Biochemist: The target is an EthD family reductase from an Actinomycetes bacterium: MSKSMLLVLTNPVPGKEAEFEAWYEQQHVPEVLDIPGYVAASRWKKSHLVWPSGRPSVDQSRAALYTVEGDLEEAINALTSRVADGTIVLPDCIDIESIGITPYEFISDTE

The starting design is a 70-residue minibinder: NKQEEAMKKAFRLAREFLKTSKNKRHKRIVRRLMKKGDNNALLAPLLFQLVRLLEKQEADEAEAHAHAHQ

Here is the predicted structure of the unmutated complex.
Amino acid sequence: MSKSMLLVLTNPVPGKEAEFEAWYEQQHVPEVLDIPGYVAASRWKKSHLVWPSGRPSVDQSRAALYTVEGDLEEAINALTSRVADGTIVLPDCIDIESIGITPYEFISDTE
Amino acid sequence: NKQEEAMKKAFRLAREFLKTSKNKRHKRIVRRLMKKGDNNALLAPLLFQLVRLLEKQEADEAEAHAHAHQ
């Protein structure tokens, strides 16, 4: 069985953070999990703590990690087509320009 | 296929927006996302959503302006 992860990095529109959190949790995550292959999600907020190395970090303050089972390309196509044709609607509380999306393939679990 | 048609629709909408919008800031934002979509195909579907939101915003602003002058 194929296992993958889709990392979605986002920013709320400044001043609409509460709207963003409510929409993401109450509507968006359930909509994505209804897509075949998307079996779990976790949401994360960027820590105020900074890694001492000084290397650049991501610009986005939020992350959603989706676990994908099955064919990763099919899962990506299912999500992207729903966004592209408006079946999944992105509201004005998410900064669309700064969205970053990266698929990752499973390597191993650690204890 | 449906995904390819949706992508073509999104870029067509974006190009038409660039021809018709008078808002230079909005046009720059759309151009930047089009470029990201060319360099990262996973970001291209967001173009439809961005154009739709900006079209609605420009329409709402035009309506508000028209009412203020009545």

Where do they meet?

Structural biologist: Mostly along binder helix 3, which lies against the target's T80, V83 and A84, the following loop, and a hydrophobic patch including I96, I99 and I101. Binder helix 1 reaches target N77, and helix 2 faces target E97. All structures and binding effects here are computed estimates, untested by experiment. Each variant builds on the incumbent, the best design so far, and its edits are kept only if it does better.

Biochemist: Is R32K/L43K predicted to improve on the starting design?

Structural biologist: No, it is a step backward. Binder R32 forms a salt bridge with target E97, and L43 rests against target I101. The variant cannot be placed reliably, so its contacts are unknown. Shortening the bridging side chain or putting charge beside isoleucine could each be responsible.

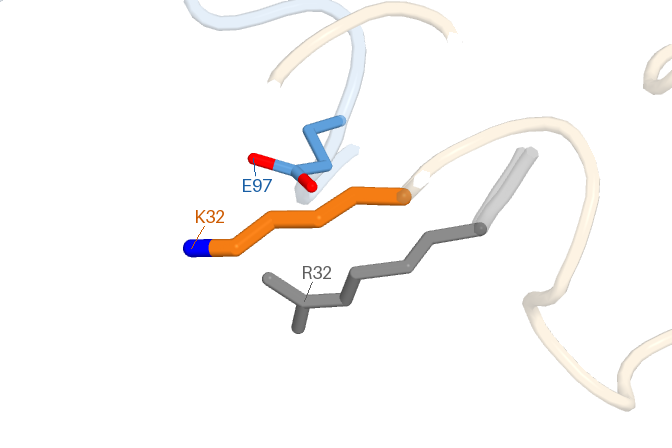
R32K beside target E97, with the old side chain gray, the new one orange and the target blue. Dashes in these pictures mark polar contacts in a single prediction; the discussion ignores those that don't recur across predictions.

Biochemist: Which way does affinity move with I29N/Q49W?

Structural biologist: Sharply downward, by prediction. Binder I29 leans on target E97, while Q49 hydrogen-bonds to the target backbone at V83, I88 and L90. No dependable arrangement emerges for the variant. Tryptophan cannot reproduce the glutamine amide's donor and acceptor pattern, though I29N may share the blame.

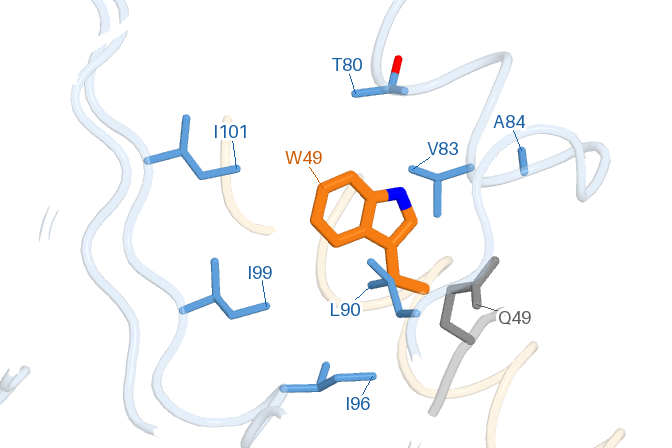
Q49W among target residues including V83, A84 and L90.

Biochemist: How would binding shift with P45I/R52D?

Structural biologist: It is expected to weaken greatly. In binder helix 3, P45 nestles against target T80, V83 and A84, and R52 grazes target V89 and L90. The new geometry is uncertain, but branched isoleucine may crowd the target helix, and aspartate may be unwelcome near the loop's carbonyls.

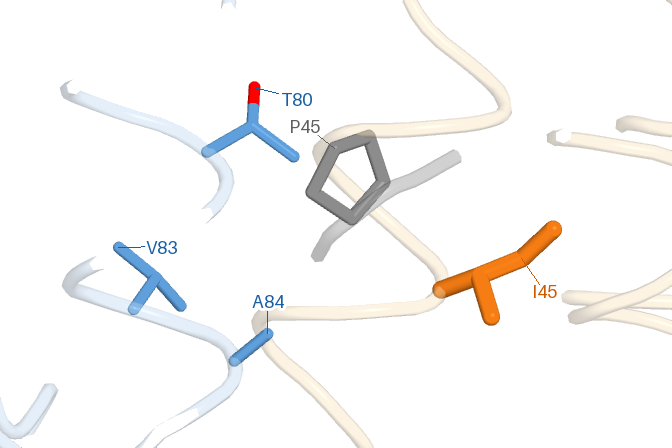
P45I beside target T80, V83 and A84.

Biochemist: Briefly, R32K alone and binding?

Structural biologist: It impairs predicted binding, leaving no trustworthy complex. Lysine keeps the charge but lacks arginine's reach and broad hydrogen-bonding head, which may matter for pairing with target E97 in this particular design. The earlier R32K/L43K setback therefore need not come from L43K.

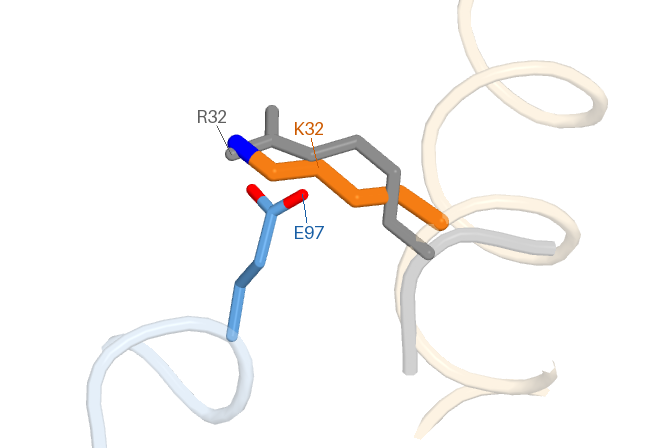
R32K opposite target E97.

Biochemist: Does A6R/L42R represent an improvement?

Structural biologist: No, a large predicted regression. Binder A6, in helix 1, skims target A84 and D85, while L42, in helix 3, sits against target I76, I101 and P103. The variant's placement is unresolved. Burying arginine in that nonpolar patch would plausibly be costly, but neither edit is isolated.

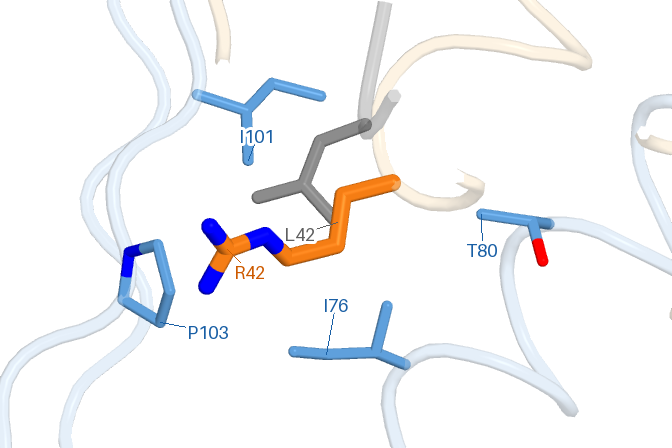
L42R with target I76, T80, I101 and P103.

Biochemist: Does I29H retain less affinity than the incumbent?

Structural biologist: No, its modelled affinity is about the same. Like isoleucine, this helix 2 histidine lies against target E97, and it adds a hydrogen bond to it. That bond may only repay the cost of displacing water. The incumbent keeps I29.

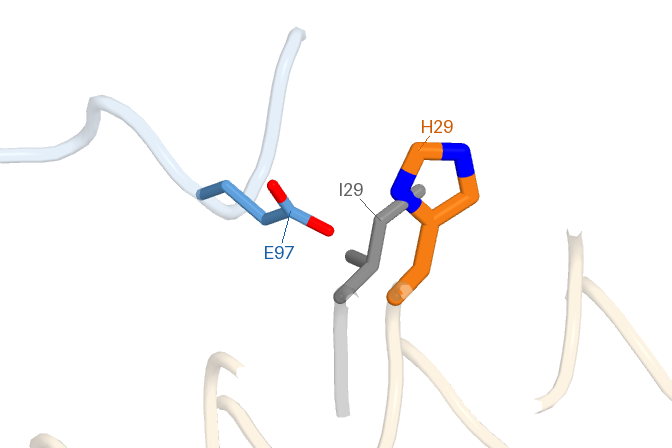
I29H next to target E97.

Biochemist: Is P45Y predicted to beat the incumbent?

Structural biologist: No, it is a long step backward, with no clear binding mode. The binder's compact proline lies close against target T80, V83 and A84, so I infer that there is too little room for an aromatic ring.

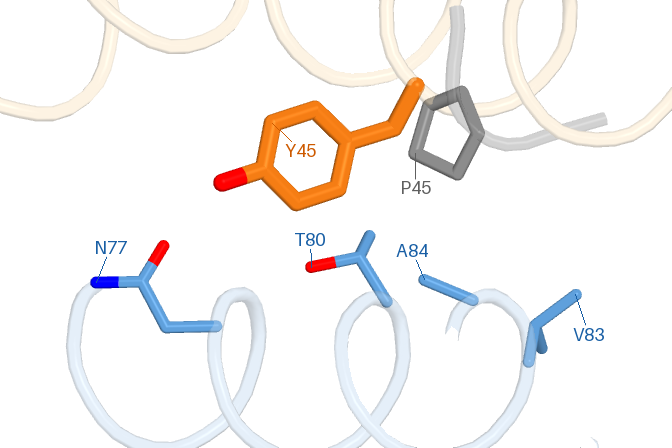
P45Y with target N77, T80, V83 and A84.

Biochemist: Where does affinity go with P45T?

Structural biologist: Downward in the prediction, though less than with tyrosine. Its contacts cannot be assigned with confidence. Threonine is smaller, but it branches near the backbone and brings a hydroxyl toward target V83 and A84, so both shape and polarity may fit poorly.

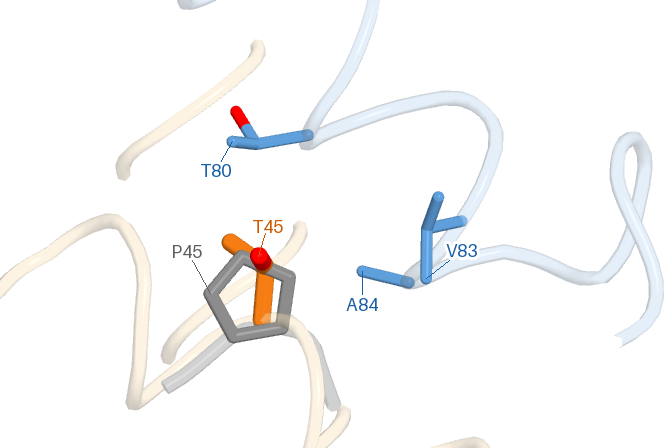
P45T facing target T80, V83 and A84.

Biochemist: What would happen to binding with K36E/L50I?

Structural biologist: It is predicted to weaken substantially. Binder K36, in helix 2, hydrogen-bonds to the backbone of target E97, and L50, in helix 3, touches target I96. With no reliable new structure, I can only suggest that glutamate loses that bond and repels E97, or that isoleucine's branching disturbs the packing.

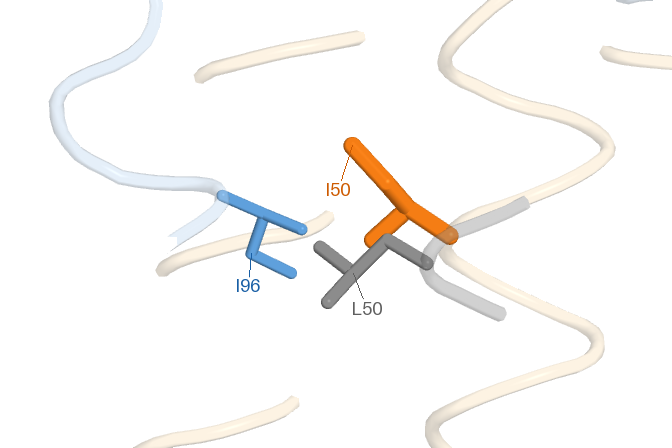
L50I beside target I96.

Biochemist: R52Q and binding, in short?

Structural biologist: It badly impairs computed binding, and the binder finds no convincing position. Its arginine only brushes target V89 and L90, so the contacts do not explain so large a loss. Length or positive charge may contribute.

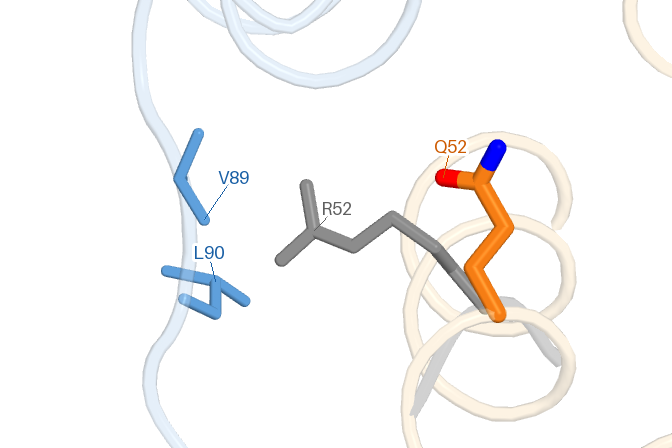
R52Q near target V89 and L90.

Biochemist: Does R52P bring an improvement?

Structural biologist: No, a predicted regression, again with uncertain placement. Proline gives up arginine's reach toward the target loop and could distort binder helix 3. Why it fares less badly than glutamine is unclear.

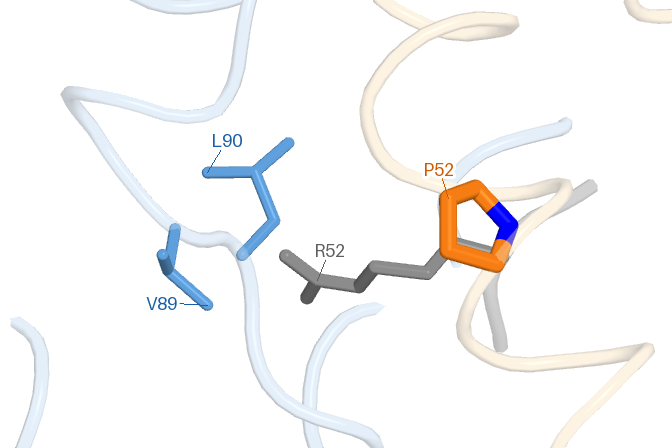
R52P laid onto the earlier design's pose, with target V89 and L90.

Biochemist: Does L33I hold less affinity than the incumbent?

Structural biologist: Yes, it is predicted to hold less. Binder L33, in helix 2, makes only glancing contact with target I96, and the variant yields no firm contacts to compare. Isoleucine suits helices less well, so the cost might lie within the binder.

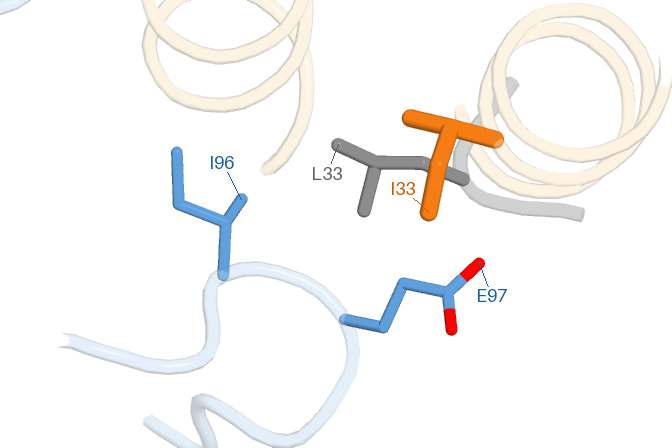
L33I near target I96 and E97.

Biochemist: Is I29N/L50W expected to be an advance?

Structural biologist: No, a major step backward. Binder I29 and L50 rest on neighbouring target residues, E97 and I96 respectively, and how their replacements sit is unclear. Asparagine offers less nonpolar surface and tryptophan may be too bulky, but their effects cannot be separated.

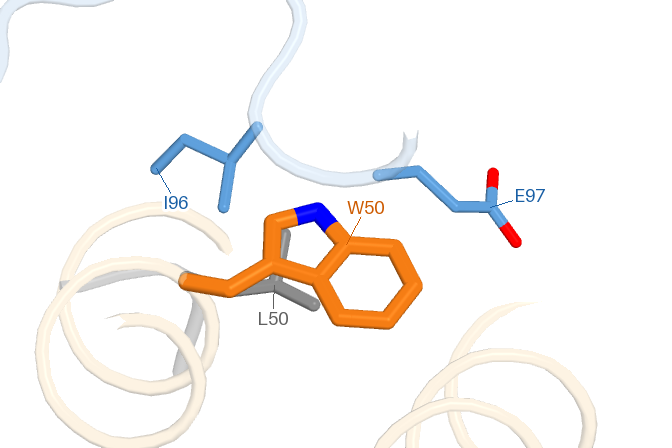
L50W with target I96 and E97.

Biochemist: In which direction does P45A move affinity?

Structural biologist: Upward, by prediction. Alanine keeps proline's contacts with target V83 and A84 while giving up the one with T80. Together with the threonine and tyrosine results, this suggests a tight spot suited to a small nonpolar group. Alanine also restores a backbone NH, possibly steadying helix 3. P45A joins the incumbent.

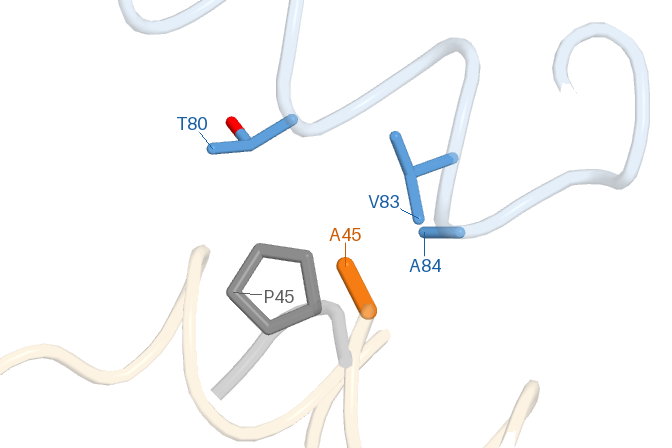
P45A beside target T80, V83 and A84.

Biochemist: How would binding respond to Q49W/R52Y?

Structural biologist: It is expected to weaken severely. In this incumbent, binder Q49 still bonds to the target backbone at V83, I88 and L90, and binder R52 now bonds to the L90 backbone too. The variant has no credible docking arrangement. Bulky aromatics probably cannot reproduce that polar network.

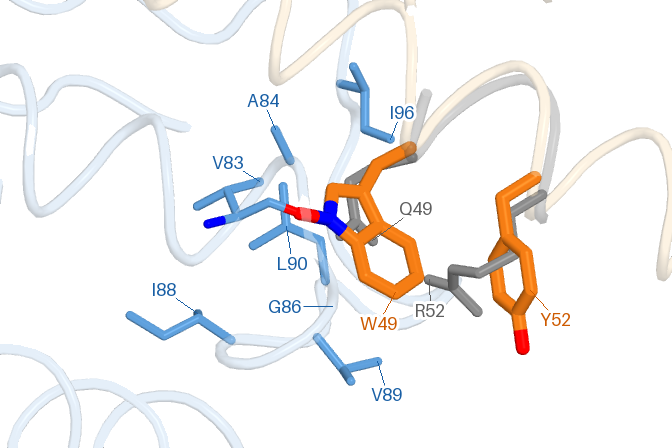
Q49W/R52Y with target residues including V83, I88, V89 and L90.

Biochemist: Briefly, what does L46F/L53V do to binding?

Structural biologist: It impairs it in the model. Binder F46 keeps leucine's contacts with target I96 and I99 and adds L90. Further along helix 3, L53 touches target P91, D92 and I96, whereas valine reaches only D92. The lost packing may outweigh the gain, although phenylalanine could itself fit awkwardly.

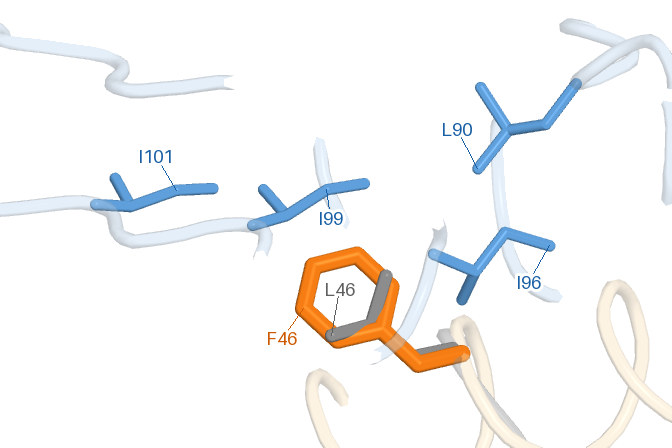
L46F among target L90, I96, I99 and I101.

Biochemist: Does R32K/L42M represent an improvement?

Structural biologist: Yes, a predicted improvement, and both edits carry forward. Binder K32 preserves the salt bridge with target E97. Binder L42 touches target T80 and I101 in the incumbent, and flexible methionine adds L79. Elsewhere, binder K36 loses its bond to the target's E97 backbone, and L46 loses contact with target I96. Since R32K alone does worse, methionine is the likelier source of the gain, but that comparison predates P45A and L42M is not isolated.

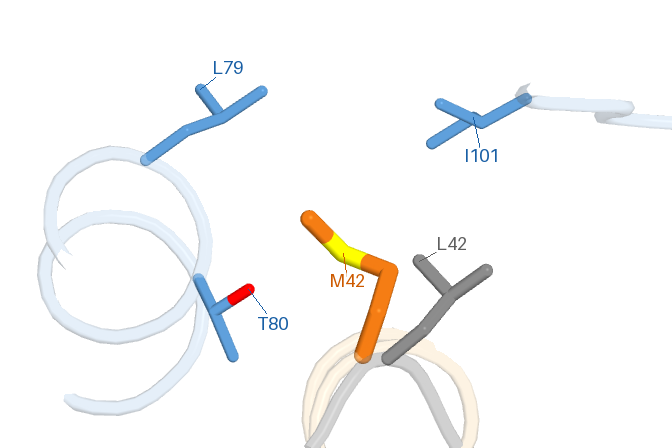
L42M with target L79, T80 and I101.

Biochemist: Does A6I/F48L retain less affinity than the incumbent?

Structural biologist: No, it is computed to hold more. Binder A6 scarcely reaches target A84, whereas isoleucine settles against it. From helix 3, L48 touches the same alanine, as phenylalanine does before the edit. Enlarging one side chain and trimming the other may enclose A84 more snugly. Both edits are kept.

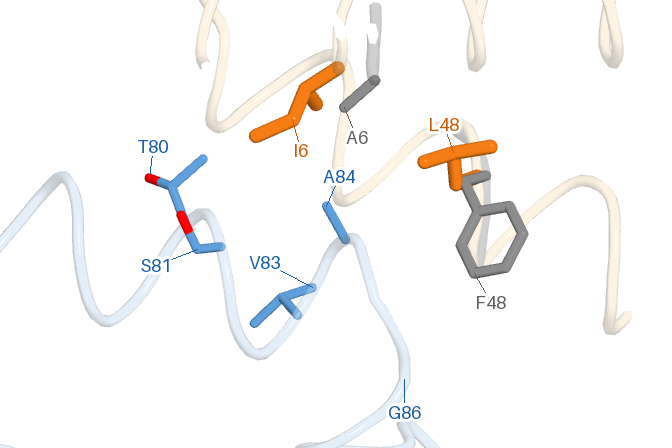
A6I/F48L with target T80, S81, V83, A84 and G86.

Biochemist: Is Q3M/L43F predicted to improve on the incumbent?

Structural biologist: Yes, it is an improvement. In binder helix 1, methionine trades glutamine's hydrogen bond to target N77 for packing against N77 and T80. Binder L43 has no consistent target contact by this stage, while phenylalanine reaches target I101. Either edit could help by burying more nonpolar surface, and both carry forward.

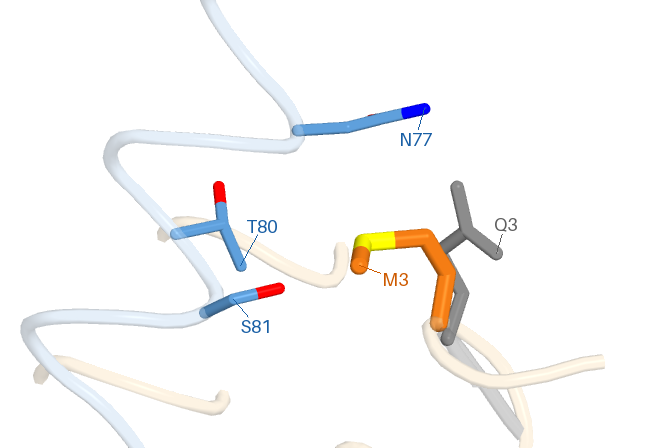
Q3M beside target N77, T80 and S81.

Biochemist: Which design is best overall?

Structural biologist: The one carrying Q3M/A6I/R32K/L42M/L43F/P45A/F48L. It is predicted to bind far better than the start, with a confidently modelled interface: NKMEEIMKKAFRLAREFLKTSKNKRHKRIVRKLMKKGDNNAMFAALLLQLVRLLEKQEADEAEAHAHAHQ

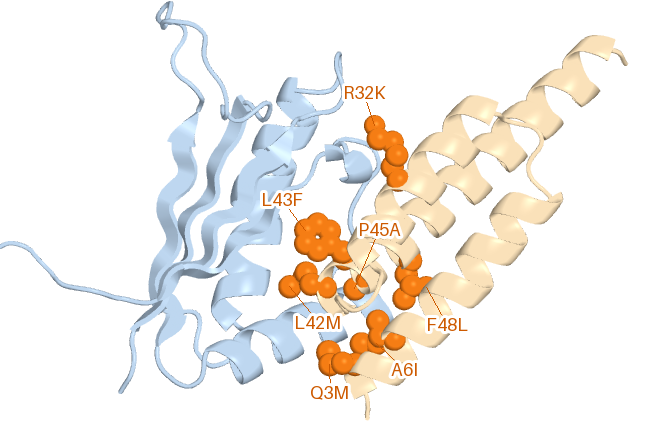
The whole final complex, with the target pale blue, the binder pale orange and side chains that differ from the start as orange spheres.

Biochemist: What does this target want from a binder?

Structural biologist: The predictions favor a largely nonpolar helix 3 with polar links to the target loop. On the binder, that means small A45 against target V83 and A84, flexible M42 against L79, T80 and I101, and aromatic F43 on I101. Binder leucines 46, 50 and 53 cover the target's I99, I96 and P91, while binder Q49 and R52 hydrogen-bond to the target backbone in and beside the loop.

Around that core, they favor aliphatic side chains at binder positions 6 and 48 beside target A84, methionine at 3 against target N77 and T80, and a positive charge at 32 opposite target E97. Apart from A45, the new residues arrive in pairs, so individual credit is uncertain. Binder position 29 accepts isoleucine or histidine.

They disfavor bulk or branching at binder position 45, replacing R52, and isoleucine at 33. On paired edits alone, they also caution against tryptophan at 49 or 50, arginine at 42, glutamate at 36 and a shorter side chain at 53.